# Minibinder variants against the ATP synthase epsilon chain

The target is the ATP synthase epsilon chain of Magnetococcus marinus: MGVTVDLEVVTPEKLILSETVQLVTVPGSEGYFGVLSGHVPMISSLRSGVVRMGQGDDAVHLAVSKGFAEVRPDRVTLLVDRAVFGKKVDAAAVTKIRDAAQDELDGTPTESEEYETLRDKLDFANAQLAALEGELV

The starting design is a 67-residue minibinder: SEMAKYFLEKLFEVIINGEITEKQILRNMKITRKIMASLDLGDPDDRATFAFGEHQLEVLEEKRRKL

The two are predicted to dock like this:
């Protein structure tokens, strides 16, 4: 029986998951990092990316938007705006969203607030496609 | 809603339980304001959540000033 950490992923609308895991890898703003039981307390900003629970062929992948991670020795809480399990991603639909967001970005000034919103939409679409493929891009 | 309240409480815990940067404070404030803007103030539970969000913003601003 391995040592575990409680993982909780929450959006403002719902609890996405609450699971006991031995390892979770999260998309920190400064790069991906792994959390095991006994990790020192830490707060990290998250970027859009893929949360991986476990390792190898049995790993579960969850696409997440930007947010925060609160890490404690026995618990990790991810506070994100949106999350989608990779296995539930509709690749055709998400590709359309990605392409539309890219097209809108091409016509949007980089200094505008609209650019950040469109970039977030694009980044989350890319995270969903990566989670479907089981990749941490 | 209950989940919005839970989420804001967790955001608040993130701030009070750790050493954080001004950038993380500003990002938390942005998320908090976004959630507050989504609430239905005709709903008493959402009004209570809105008031909690207002308090959270005050605490965050005070913490930012001390940096």
């Amino acid at each position: 029986m391995g040592v575990t950490v409680d993982l909780e992923v929450v959006t403002p609308e719902k609890l996405i998951l609450s699971e006991t895991v031995q390892l979770v890898t999260v998309p920190g703003s400064e790069g991906y990092f792994g959390v095991l039981s006994g990790h020192v307390p830490m707060i990290s900003s998250l970027r859009s990316g893929v949360v991986r629970m476990g390792q190898g062929d049995d790993a579960v992948h969850l696409a997440v938007s930007k947010g925060f991670a609160e890490v404690r020795p026995d618990r990790v809480t991810l506070l994100v705006d949106r999350a989608v399990f990779g296995k539930k991603v509709d690749a055709a639909a998400v590709t359309k969203i990605r392409d539309a967001a890219q097209d809108e970005l091409d016509g949007t000034p980089t200094e505008s607030e609209e650019y950040e919103t469109l970039r977030d939409k694009l980044d989350f679409a890319n995270a969903q496609l990566a989670a479907l493929e089981g990749e941490l891009v | 809603s209950e989940m919005a309240k839970y989420f804001l409480e967790k955001l608040f815990e993130v701030i009070i339980n750790g050493e954080i940067t001004e950038k993380q404070i500003l990002r938390n404030m942005k998320i908090t304001r976004k959630i507050m803007a989504s609430l239905d103030l005709g709903d008493p539970d959402d009004r209570a959540t809105f008031a909690f969000g207002e308090h959270q913003l005050e605490v965050l601003e005070e913490k930012r000033r001390k940096l």

The site consists mostly of target strands and loops. Binder helix 1 lies across target E8, V10 through L15, E70 and L79, while helix 2 faces target K66, F68 and D81. A short binder loop joins these helices. All structures and binding outcomes here are computed predictions, and none comes from an experiment.

## The connecting loop and its flanking helices

Round 1. What does I20->M do in the binder's loop?

Result: It is predicted to strengthen binding and is carried forward. Isoleucine grazes target I43, whereas methionine grazes target F68. Elsewhere, binder K23 takes over a salt bridge to target E116 from binder K30, and binder L11 and R27 lose their packing against target F68. These mixed shifts do not clearly explain the gain.

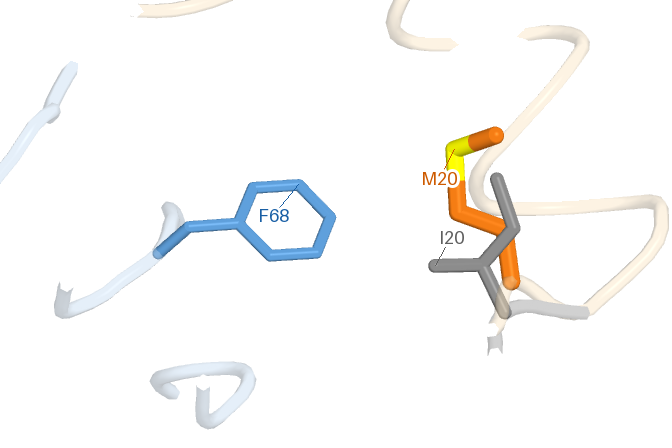
I20->M is shown near target F68, with the old side chain gray, the new one orange and target residues blue. These views use one predicted model apiece and draw its polar contacts as dashes; only those that persist from model to model count as bonds in the text.

Round 2. How does K10->M fare in helix 1?

Result: It ranks far worse than the best design so far and is dropped. The lysine forms a salt bridge with target E70 and rests against target T77 and L79. With methionine, the binder cannot be placed reliably. Methionine is similarly long but uncharged, so losing the positive charge may be responsible.

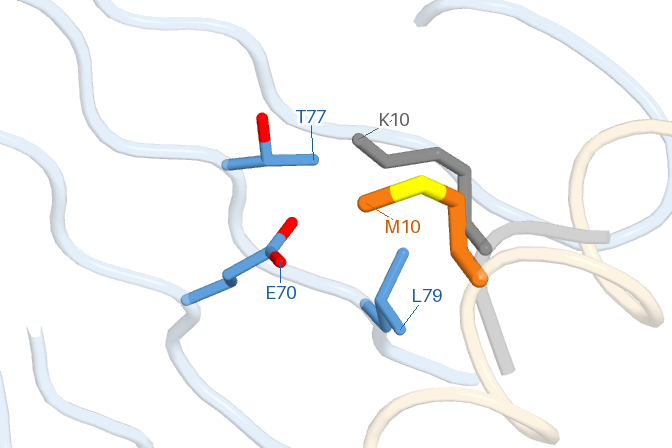
K10->M is shown with target E70, T77 and L79.

Round 3. What follows from N28->I in helix 2?

Result: The ranking is about the same, so N28 stays. Isoleucine turns a marginal contact with target F68 into closer packing, but binder K10 now sits near the like charge of target R75. The two effects may offset each other.

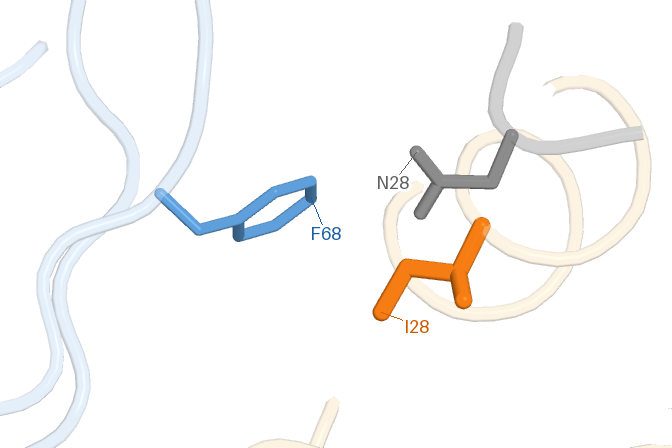
N28->I is shown beside target F68.

Round 4. What happens with Y6->K in helix 1?

Result: This replacement is predicted to weaken binding greatly, and Y6 is retained. Tyrosine hydrogen-bonds to target E8 and lies against both E8 and V10. Lysine could in principle pair with the glutamate, yet the variant has no dependable bound arrangement. A charge apparently cannot stand in for the ring and its hydroxyl.

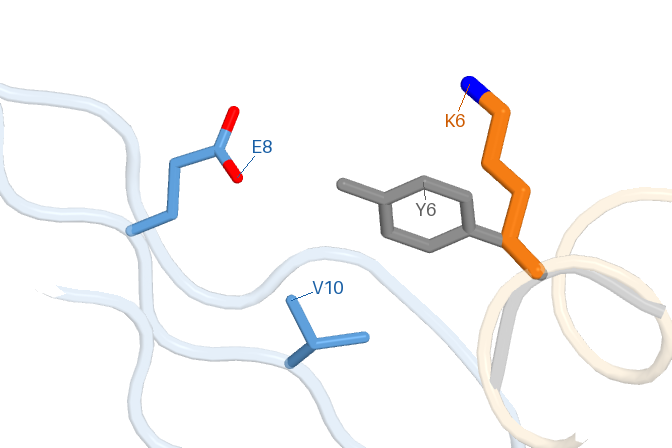
Y6->K is shown with target E8 and V10.

Round 5. How does M3->G affect the start of helix 1?

Result: The variant ranks worse and is set aside. Methionine covers target E13, K14 and L15, while glycine only skims the target stretch from T11 to K14. Removing the side chain probably costs buried surface, and glycine may also loosen the helix.

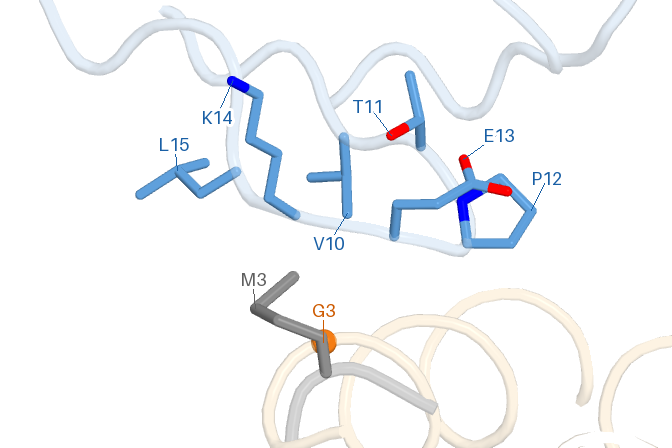
M3->G is shown along target V10 through L15.

## Helix 2 and the charged residues near target F68

Round 6. What does K30->R do?

Result: Predicted binding changes little, and K30 stays. The lysine's salt bridge, at this stage with target E113, disappears, and arginine finds no lasting partner. Binder K23 also loses its bridge to target E116, while binder E13 gains one to target R72. These charge pairs seem exchangeable at little cost.

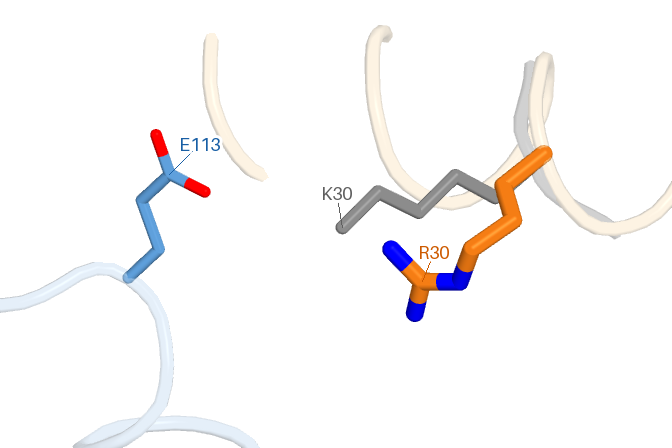
K30->R is shown with target E113.

Round 7. How does the design respond to I31->Y?

Result: It ranks far worse, so the replacement is discarded. Isoleucine makes only a faint contact with target D81, and the tyrosine variant cannot be positioned with confidence. A large, rigid ring may not fit here, although there are no reliable new contacts to confirm that.

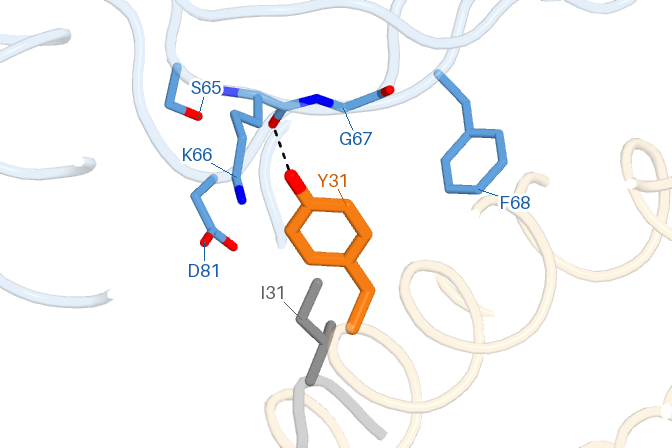
I31->Y is shown with target S65 through F68 and D81.

Round 8. What comes of reversing a charge with R27->E?

Result: The variant ranks about level with the best design so far and is not adopted. Arginine bridges to target D81 but lies against the positive target K66. Glutamate instead meets target F68. Binder F7 and I31 gain packing, while binder V14 loses some, and the salt bridges from binder K10 to target E70 and binder K23 to target E116 vanish. Gains and losses may balance, which also suggests that the K10 bridge alone does not explain round 2.

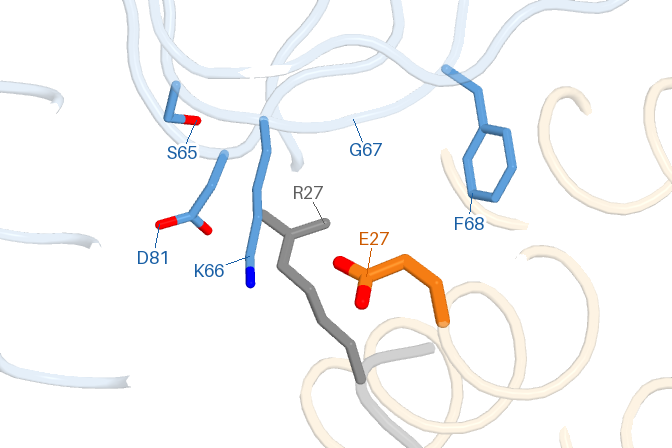
R27->E is shown with target K66, F68 and D81.

## In and around the connecting loop

Round 9. What does G18->Y do in the binder's loop?

Result: It is predicted to strengthen binding greatly and joins M20 in the best design so far. Glycine offers only a glancing contact with target I43. Tyrosine spreads over target P41, M42, I43 and E70, and hydrogen-bonds to E70. The likely benefit is that one side chain both covers a largely nonpolar patch and satisfies a polar group at its edge.

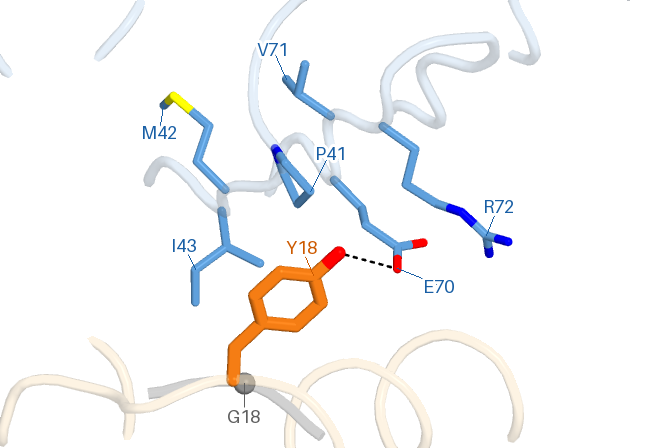
G18->Y is shown with target P41 through I43 and E70 through R72.

Round 10. How does Q24->V fare nearby in helix 2?

Result: It ranks worse, and glutamine stays. Both side chains lie against target F68, so the contacts do not explain the difference. Valine's shorter reach or lower helix preference could contribute.

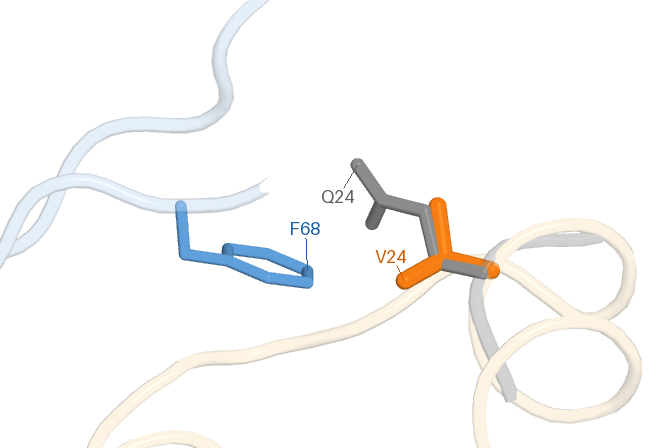
Q24->V is shown beside target F68.

Round 11. What happens with E19->R in the loop?

Result: Predicted binding weakens, so E19 is kept. Either residue merely brushes target I43, leaving no evident cause among the contacts. The charge reversal might affect the loop's shape or longer-range electrostatics.

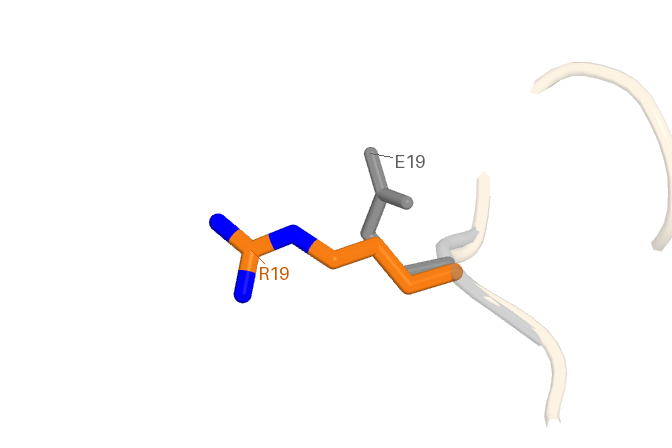
E19->R is shown with no target residue close enough to be drawn.

## The helix faces around target F68 and L79

Round 12. What follows from I31->M in helix 2?

Result: The variant ranks better and becomes the best design so far. Isoleucine by now rests against target F68. Methionine keeps that contact and extends to target G67, which binder R27 also comes to touch closely. A flexible, unbranched chain plausibly settles into a space that the tyrosine of round 7 cannot use.

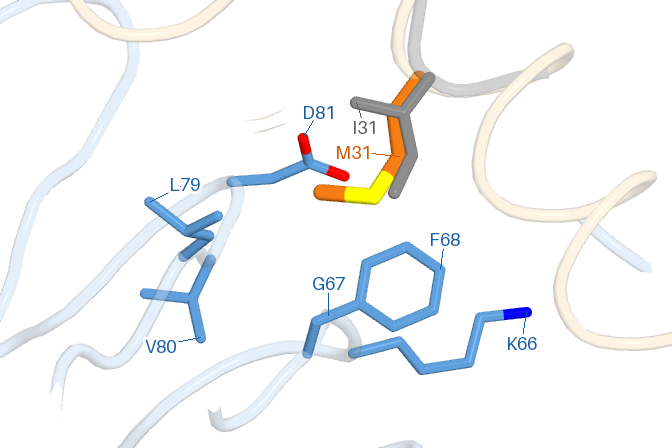
I31->M is shown with target K66 through F68 and L79 through D81.

Round 13. What do N28->A and I35->T do together in helix 2?

Result: The pair is predicted to strengthen binding, and both are carried forward. Each position keeps its partner, target F68 for binder 28 and target P12 for binder 35. Packing is gained between binder Y6 and target E8, binder L11 and target L79, and binder M20 and target F68. Binder E13 also ceases to sit near the like charge of target E70. Smaller side chains may let the binder seat more closely, but neither replacement can be credited alone.

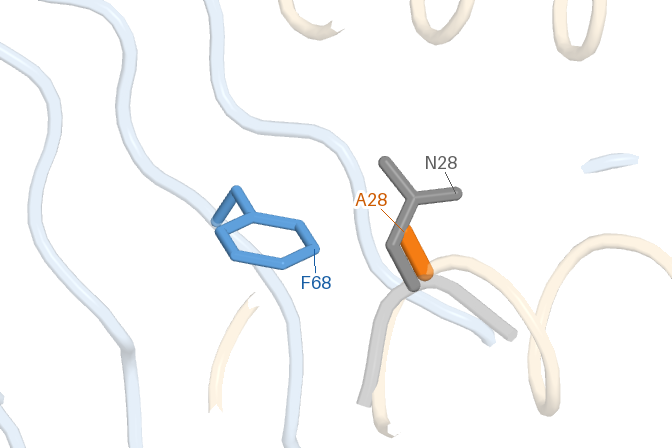
N28->A is shown beside target F68.

Round 14. How does R27->Y fare?

Result: The ranking hardly moves, and R27 stays. Arginine now hydrogen-bonds to the backbone of target L46 and G67 and runs along target K66, G67 and F68. Tyrosine retains the K66 and F68 contacts and hydrogen-bonds to target D81, while binder M31 reaches target V80. These gains, with relief of the repulsion from K66, may compensate for the lost backbone bonds.

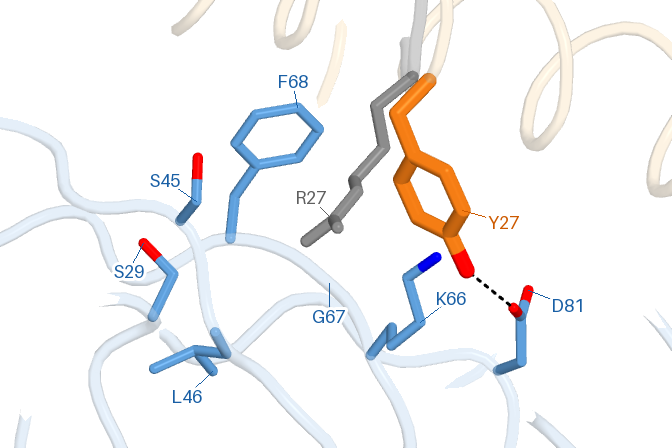
R27->Y is shown with target L46, K66, G67, F68 and D81.

Round 15. What does L11->I do in helix 1?

Result: Predicted binding is about the same, and leucine is retained. Leucine nestles against target F68 and L79, whereas isoleucine only just reaches L79. Neighboring binder residues may cover this surface well enough to absorb the loss.

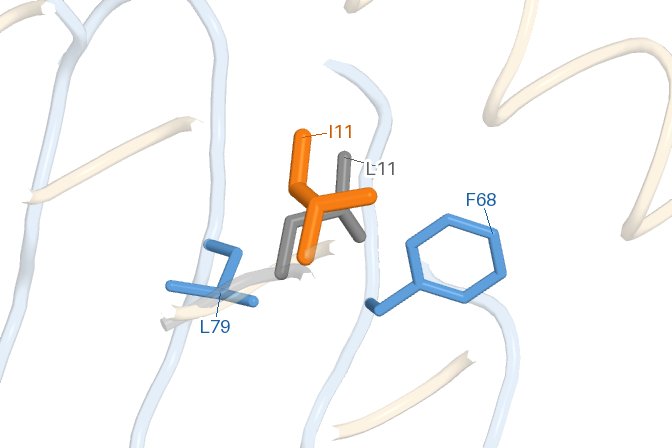
L11->I is shown with target F68 and L79.

Round 16. What happens with R27->L in helix 2?

Result: It ranks about the same and is not carried forward. Leucine preserves the packing against target K66, G67 and F68, giving up both arginine's backbone hydrogen bonds and its charge repulsion. Binder M31 adds a contact with target L79. As with glutamate and tyrosine, the position seems to accept a trade of interactions.

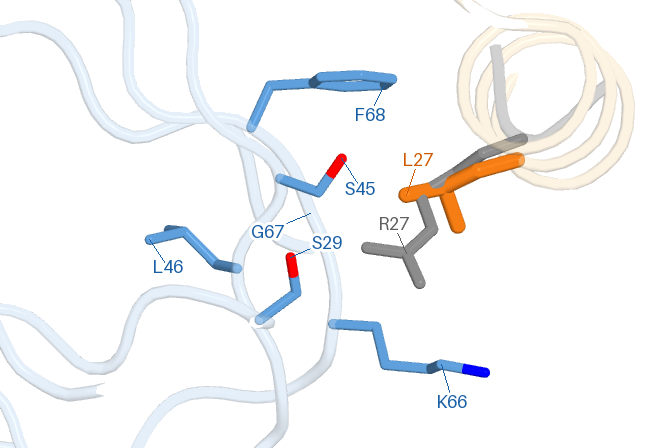
R27->L is shown with target L46, K66, G67 and F68.

## The whole interface

The best design overall carries G18->Y, I20->M, N28->A, I31->M and I35->T. It ranks far better than the start, and its interface is predicted with confidence.

Its sequence is: SEMAKYFLEKLFEVIINYEMTEKQILRAMKMTRKTMASLDLGDPDDRATFAFGEHQLEVLEEKRRKL

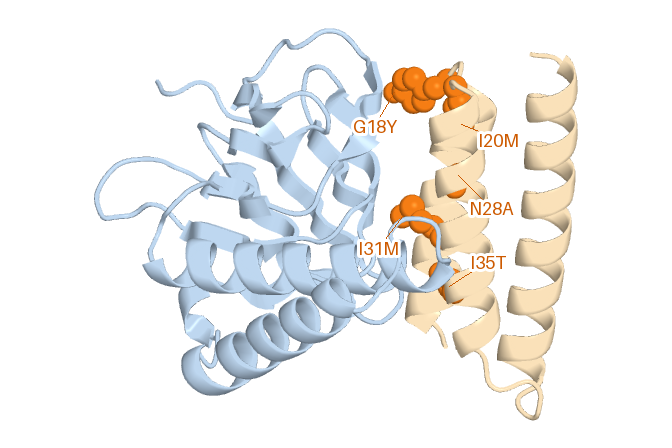
The whole final complex is shown with the target pale blue, the binder pale orange and the side chains that differ from the start as orange spheres.

## What this target wants from a binder

Along helix 1, the predictions favor methionine at binder position 3 to cover target E13 through L15, and tyrosine at 6 to meet target E8 and V10. Lysine is strongly preferred to methionine at 10, although in the final design it rests against target L79 without its earlier salt bridge. Binder A4, F7 and V14 also contact the target, but their preferences are untested.

In the loop, tyrosine at 18 gives the largest predicted gain, covering target P41 through I43 and bonding to target E70. Methionine is favored over isoleucine at 20.

Around target F68, the predictions favor glutamine at binder position 24, flexible methionine at 31, and alanine at 28 when paired with threonine at 35 beside target P12. Binder position 27 tolerates varied chemistry, and 11 and 30 accept conservative replacements.

The predictions argue most strongly against methionine at binder position 10, lysine at 6 and bulky tyrosine at 31. They also disfavor glycine at 3, arginine at 19 and valine at 24.